# Substitutions in a minibinder against a LysR family regulator

The target is a LysR family transcriptional regulator from Pseudomonadota.

Target sequence: MNLDPRQTEAFRFVIKTGSFEQAAAQLHLTPPAISQRVRALESALGSALVVRSRPCRATATGQHLLHTSSVRGCSNPT

Starting minibinder: SSFKDELLAILKKGDEKKAKALMRKLARELKKNGLSVKDIKLIGYAIYKEVKKEAKKDPKISKDNVEGAMMAYYEVAEAN

Structure prediction before any mutation:
């Protein structure tokens, strides 16, 4: 099996930074380009990997946290 | 024809050895691409959740085989 290294790199940076915008800046790409790479990886695997919230989280984490009003990533006060 | 669809087809045939081999191959590819153990585990869990959902609906899919395939994946992910 051959996964596109650019797609896995986009995923790594989105999870590391918690932000598509920051991942894009670090990789010298636009936010839509990062989003397309992550979506392509998700399609290749057949599974959603990123919850698109602030901060972004992998879907394997925090579904319970997404339901609570105290999830700080989803409620950026500033 | 995603990876998940390929894995499900193998599991529906009851081919535990091939399911394990496919999962190990994914873990090795992710390691080769420089993903951390944590990120590899996150990806594995996302696939596991989807496969468990399908196993509840399809009696041809052995739950023991699903667990065995995931163990093989995590063993490779954690190996150093």
């Amino acid at each position: 099996m051959n996964l596109d290294p650019r797609q896995t790199e986009a995923f790594r940076f989105v999870i590391k930074t918690g932000s598509f915008e920051q991942a894009a800046a670090q990789l010298h790409l636009t936010p839509p380009a990062i989003s397309q790479r992550v979506r392509a990886l998700e399609s290749a695997l057949g599974s959603a990997l990123v919850v698109r919230s602030r901060p972004c989280r992998a879907t394997a984490t925090g579904q319970h946290l997404l339901h609570t009003s105290s999830v700080r990533g989803c409620s950026n006060p500033t | 024809s995603s990876f998940k669809d390929e894995l499900l087809a193998i599991l529906k045939k009851g081919d535990e050895k091939k399911a394990k081999a496919l999962m190990r191959k994914l873990a090795r590819e992710l390691k080769k691409n420089g993903l951390s153990v944590k990120d590899i585990k996150l990806i594995g869990y996302a696939i596991y959740k989807e496969v468990k959902k399908e196993a509840k609906k399809d009696p041809k899919i052995s739950k023991d085989n699903v667990e065995g395939a995931m163990m093989a994946y995590y063993e490779v992910a954690e190996a150093n």

All structures and outcomes here are computed predictions, with no measurements behind them.

## Step 1: I47A

Per the model, binding after I47A drops sharply relative to the starting design. Ile47, in the binder's third helix, only grazes target Ser47, yet the alanine variant has no reliable bound arrangement. So faint a contact does not explain the loss; isoleucine may support the binder's own packing.

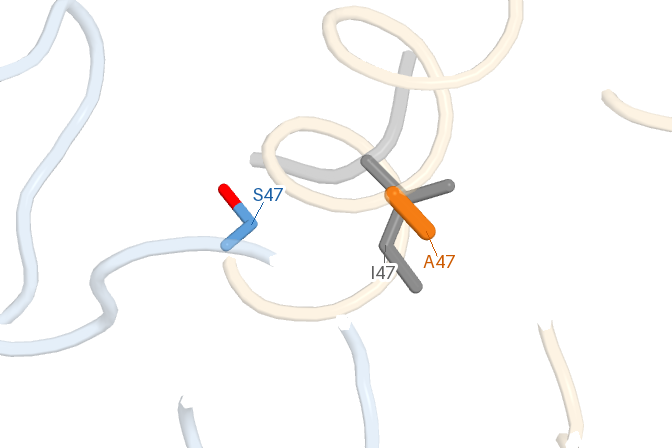
I47A beside target Ser47, with the old side chain gray, the new one orange and target residues blue. Each close-up shows one of several predicted models, with close polar atoms joined by dashes; some don't hold up in repeat predictions, and the text doesn't count them.

## Step 2: L42V

Applied to the starting design, L42V strongly disfavors predicted binding. Leu42, also in helix 3, just brushes target Ala58, and with valine the model cannot place the binder with confidence. Valine's shorter reach and lower helix propensity are possible causes.

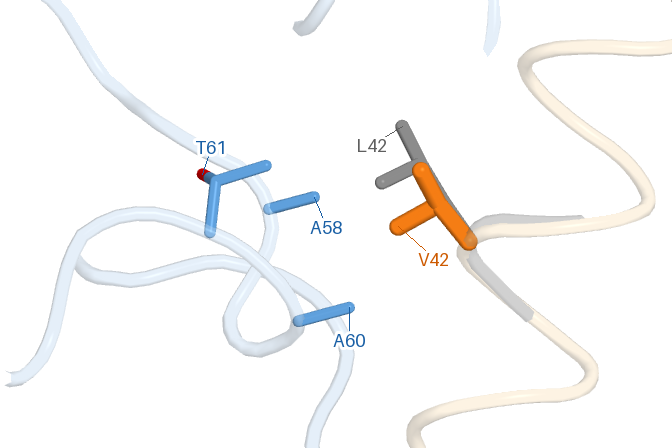
L42V laid onto the earlier design's pose, with target Ala58, Ala60 and Thr61.

## Step 3: L26F

Computed affinity following L26F falls steeply. Leu26 in binder helix 2 rests against target Met1, whereas phenylalanine yields no dependable complex. Both side chains are hydrophobic, so the rigid ring is probably too bulky here.

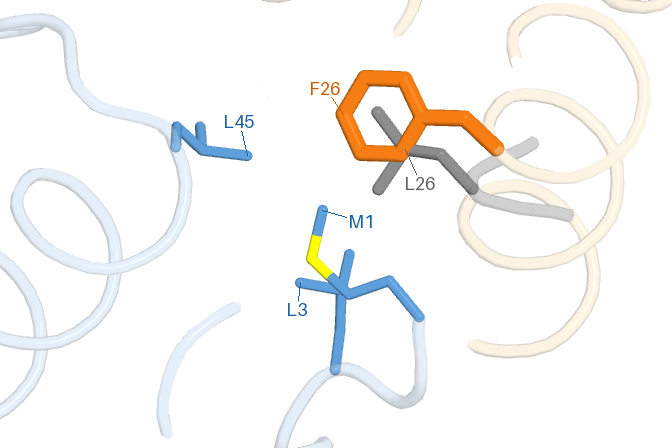
L26F with target Met1, Leu3 and Leu45.

## Step 4: L30M

Modelled binding moves downward after L30M. Methionine keeps this helix 2 position in contact with target Leu3, which binder Leu26 now reaches too. However, binder Glu29 loses its contact with target Asn2 and its hydrogen bond to the Leu3 backbone. Leucine's branched shape may hold this region in better register.

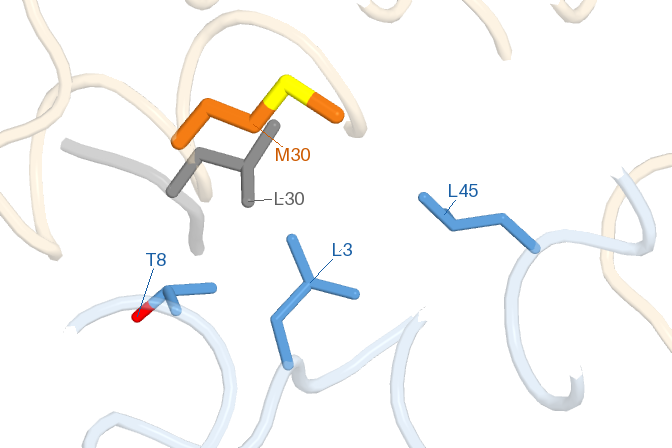
L30M with target Leu3, Thr8 and Leu45.

## Step 5: I47H

I47H is predicted to disfavor binding heavily. Isoleucine's light touch on target Ser47 gives way to an uncertain placement of the whole binder. Together with the alanine result, this suggests a need for aliphatic bulk that neither a methyl group nor a polar ring supplies.

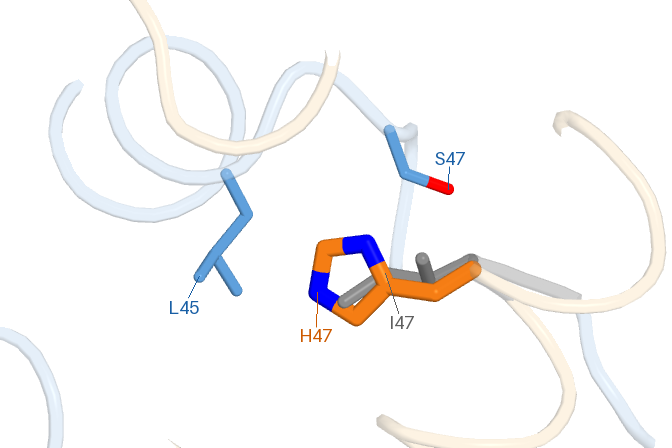
I47H laid onto the earlier design's pose, with target Leu45 and Ser47.

## Step 6: L35F

Expected affinity decreases greatly following L35F. Leu35 sits in the loop between binder helices 2 and 3, nestled against Thr8, Phe11 and Arg12 on a target helix. Phenylalanine gives no trustworthy arrangement, perhaps because that surface cannot accommodate a flat ring.

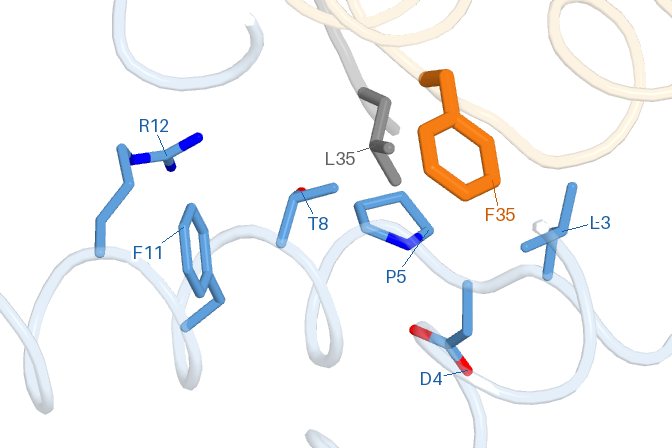
L35F with target Leu3, Asp4, Pro5, Thr8, Phe11 and Arg12.

## Step 7: S2N

Per the model, binding moves upward after S2N. Ser2, just before the binder's first helix, only skims target Ser43 through Gly46. Asparagine settles against Ala44, Leu45 and Gly46, where a target helix ends. Its extra reach plausibly outweighs the loss of binder Asn33's hydrogen bond to the target Leu3 backbone. S2N is carried forward.

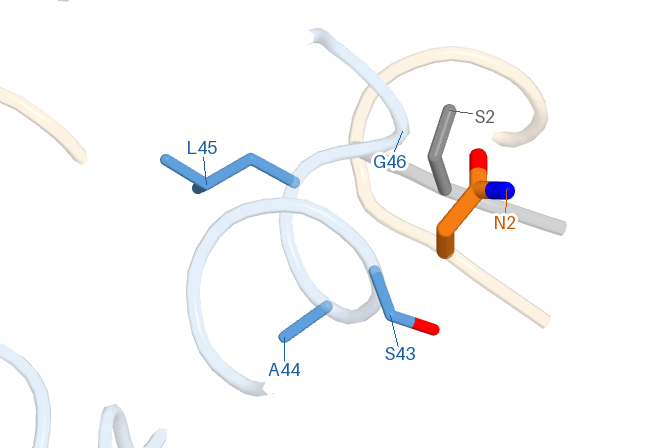
S2N with target Ser43, Ala44, Leu45 and Gly46.

## Step 8: L30G

Applied to the best design so far, L30G strongly disfavors predicted binding. Glycine removes the side chain that meets target Leu3, and no convincing complex emerges. It also tends to destabilize helices. Methionine's milder penalty suggests that hydrophobic bulk matters here, with leucine's shape fitting best.

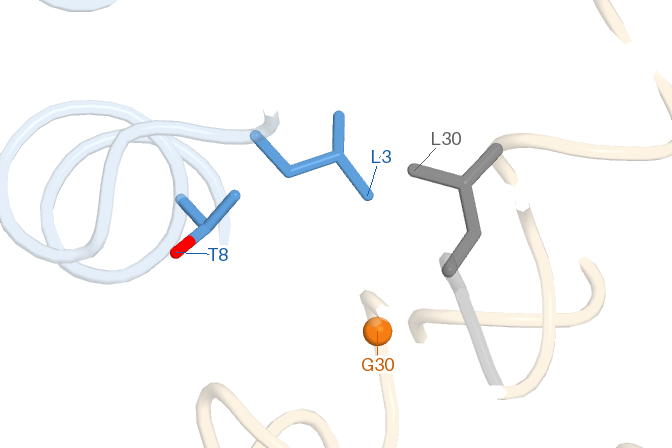
L30G with target Leu3 and Thr8.

## Step 9: N33H

Computed affinity increases following N33H, with the best design so far as reference. Asn33 in binder helix 2 hydrogen-bonds to target Thr8. Histidine keeps that bond and adds packing against Leu3, Pro5 and Thr8, so the ring seems to serve both polar and nonpolar roles. Elsewhere, binder Glu29 picks up target Met1, while binder Leu35 loses Arg12. N33H is kept.

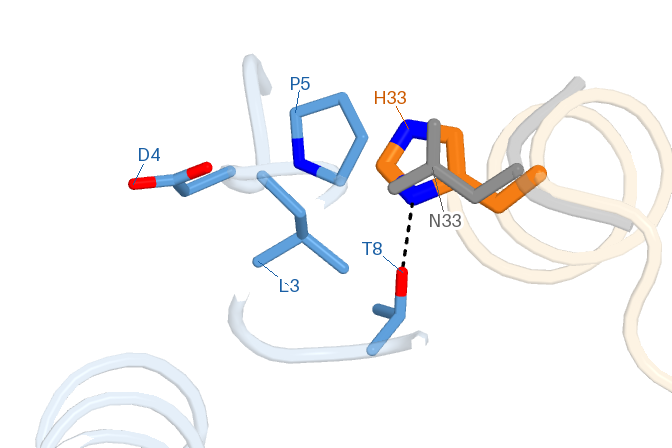
N33H with target Leu3, Asp4, Pro5 and Thr8.

## Step 10: I43E

Modelled binding plunges after I43E. Ile43 in binder helix 3 lies against target Phe11 and Leu49, and the glutamate variant cannot be positioned reliably. The likely cost is losing hydrophobic packing while pressing a charge into a greasy patch.

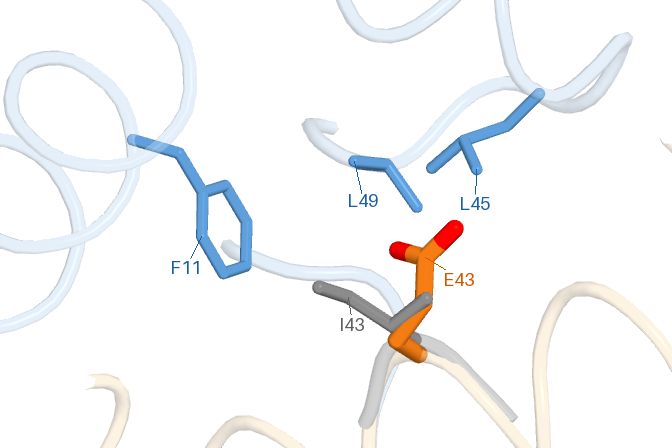
I43E laid onto the earlier design's pose, with target Phe11, Leu45 and Leu49.

## Step 11: F3V

F3V favors binding in the prediction. Phe3 in binder helix 1 contacts target Met1 and Leu45 and forms a backbone-to-backbone hydrogen bond with Ala44. Valine retains the bond and the Leu45 contact but gives up Met1. The contacts do not explain the gain, though a smaller side chain may seat more easily. F3V stays in.

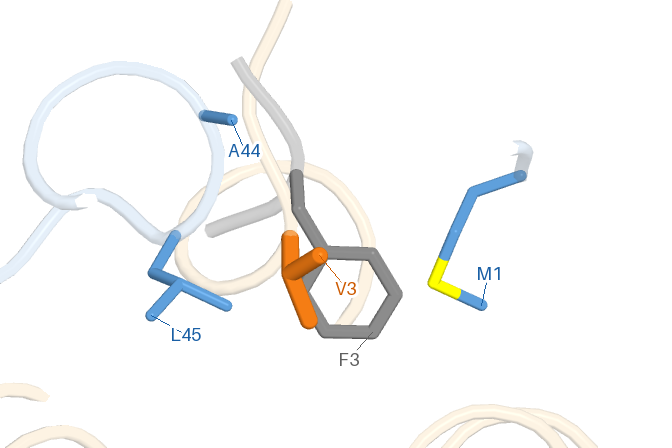
F3V with target Met1, Ala44 and Leu45.

## Step 12: A46L

Predicted affinity following A46L decreases sharply. The backbone of Ala46, in binder helix 3, hydrogen-bonds to target Ser47. Leucine reaches target Leu49, but that bond disappears and binder Ile43 loses its own contact with Leu49. The added bulk appears to crowd a close approach.

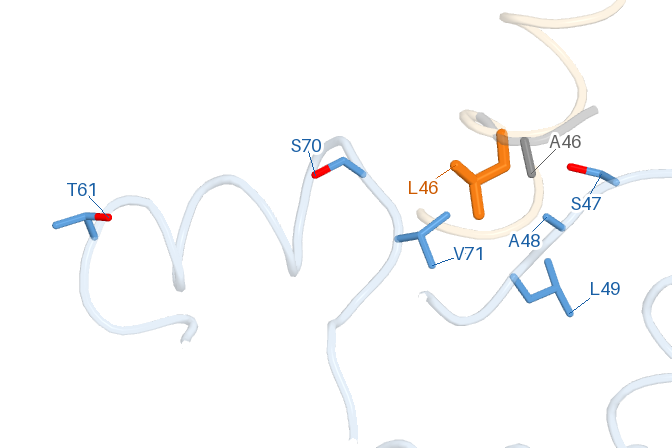
A46L with target Ser47, Ala48, Leu49, Thr61, Ser70 and Val71.

## Step 13: D39E

Per the model, binding moves upward after D39E. Asp39 in binder helix 3 lies against target Phe11, whereas the longer glutamate contacts Arg12. Binder Val3 also gains target Met1. An acid plausibly suits arginine better than an aromatic ring, although no salt bridge is evident. D39E joins the best design so far.

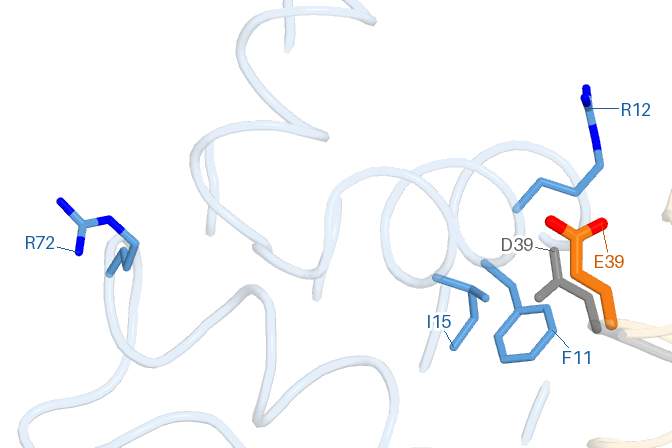
D39E with target Phe11, Arg12, Ile15 and Arg72.

## Step 14: K4Q

K4Q disfavors computed binding. Like lysine, glutamine at this helix 1 position touches target Gly46 and keeps the backbone hydrogen bond with Leu45. It even adds a hydrogen bond to target Ser47, so the contacts leave the decline unexplained. The lost positive charge may matter.

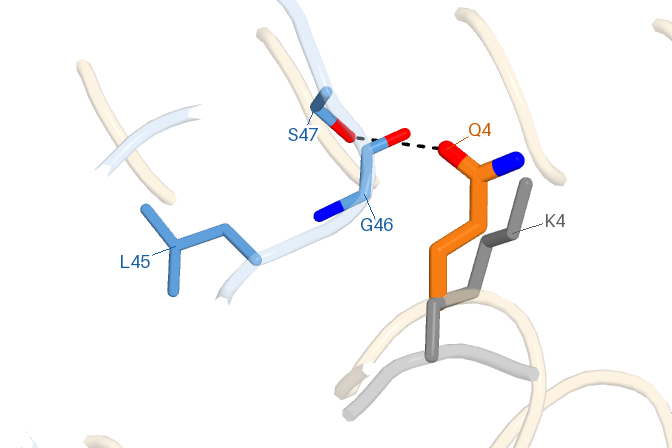
K4Q with target Leu45, Gly46 and Ser47.

## Step 15: I43T

Expected affinity falls steeply following I43T. Binder Ile43 by now spans target Phe11, Leu45 and Leu49. Threonine holds only Leu49, although binder Ile47 picks up Leu45. As with glutamate, a more polar side chain seems a poor match for this hydrophobic patch, even with β-branching preserved.

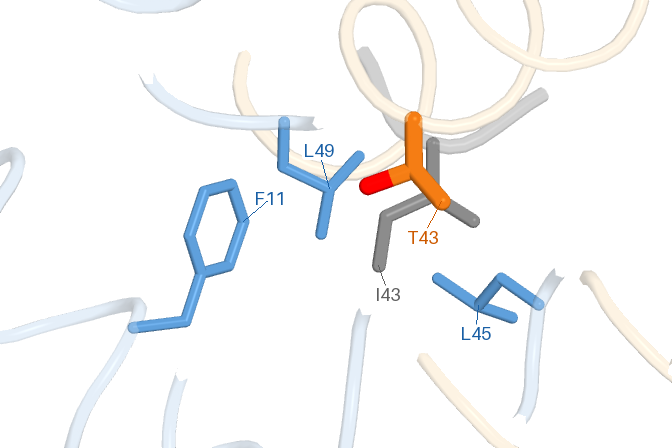
I43T with target Phe11, Leu45 and Leu49.

## Step 16: K49Y

Modelled binding moves neither up nor down appreciably after K49Y. Lys49 in binder helix 3 makes only glancing contact with target Ala60, and tyrosine finds no consistent partner. The position looks peripheral, and lysine stays.

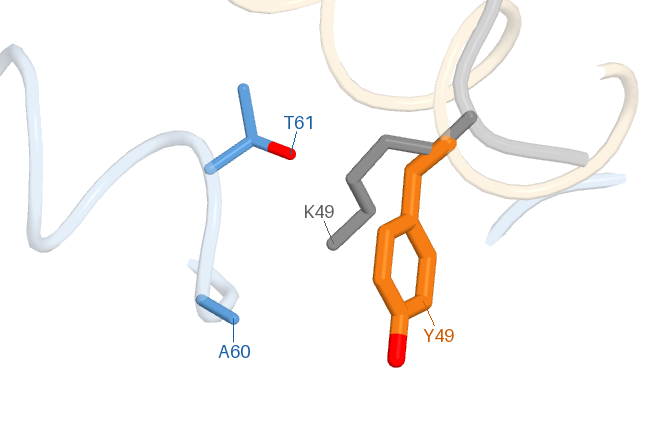
K49Y with target Ala60 and Thr61.

## Step 17: K38M

Applied to the best design so far, K38M is roughly binding-neutral in the prediction. This helix 3 position trades target Leu65 for Leu66. Binder Glu39 gains target Phe11, while binder Leu26 loses Leu45. The changes may simply cancel, and lysine is retained.

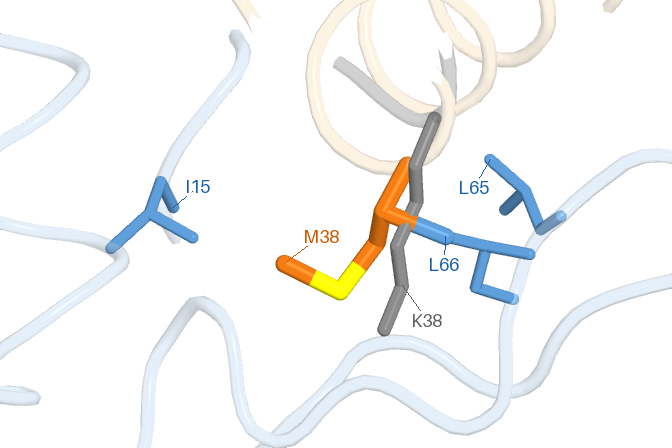
K38M with target Ile15, Leu65 and Leu66.

## The resulting design

The best design overall combines S2N, F3V, N33H and D39E. It is predicted to bind far better than the starting design, with a confidently modelled interface.

Final sequence: SNVKDELLAILKKGDEKKAKALMRKLARELKKHGLSVKEIKLIGYAIYKEVKKEAKKDPKISKDNVEGAMMAYYEVAEAN

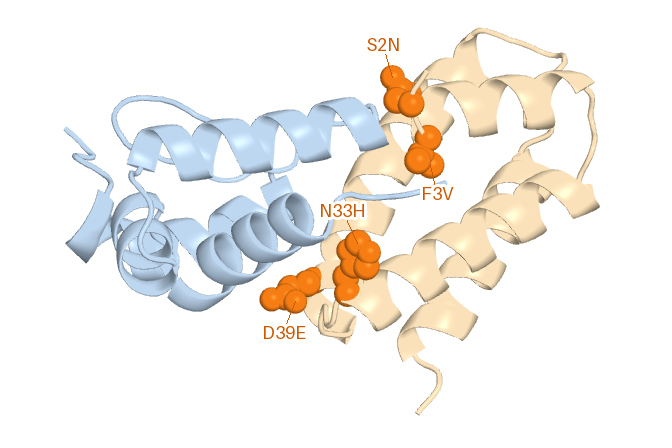
The final complex, with the target pale blue, the binder pale orange and side chains that differ from the start as orange spheres.

## What this target wants from a binder

The predictions favor aliphatic side chains of closely matched size at the center of the interface. Binder Leu26 meets target Met1 and Leu45, Leu30 meets Leu3, and Leu35 covers Thr8, Phe11 and Arg12. Binder Ile43 spans target Phe11, Leu45 and Leu49, while Leu42 ends up against Ile15 and Leu65. Binder Ile47 appears important despite little direct contact.

Around that center, the model prefers binder Asn2, a compact Val3 and Lys4 near target Ala44 through Gly46, with backbone hydrogen bonds from positions 3 and 4. It also favors binder His33 at target Pro5 and Thr8, Glu39 beside Arg12, and a small Ala46 whose backbone can reach Ser47. Binder positions 38 and 49 tolerate the substitutions tried.

The predictions argue against phenylalanine at binder positions 26 and 35, polar residues at 43 and 47, smaller side chains at 30, 42 and 47, and extra bulk at 46. Methionine at 30 and glutamine at 4 carry milder predicted penalties, even though each brings a new contact.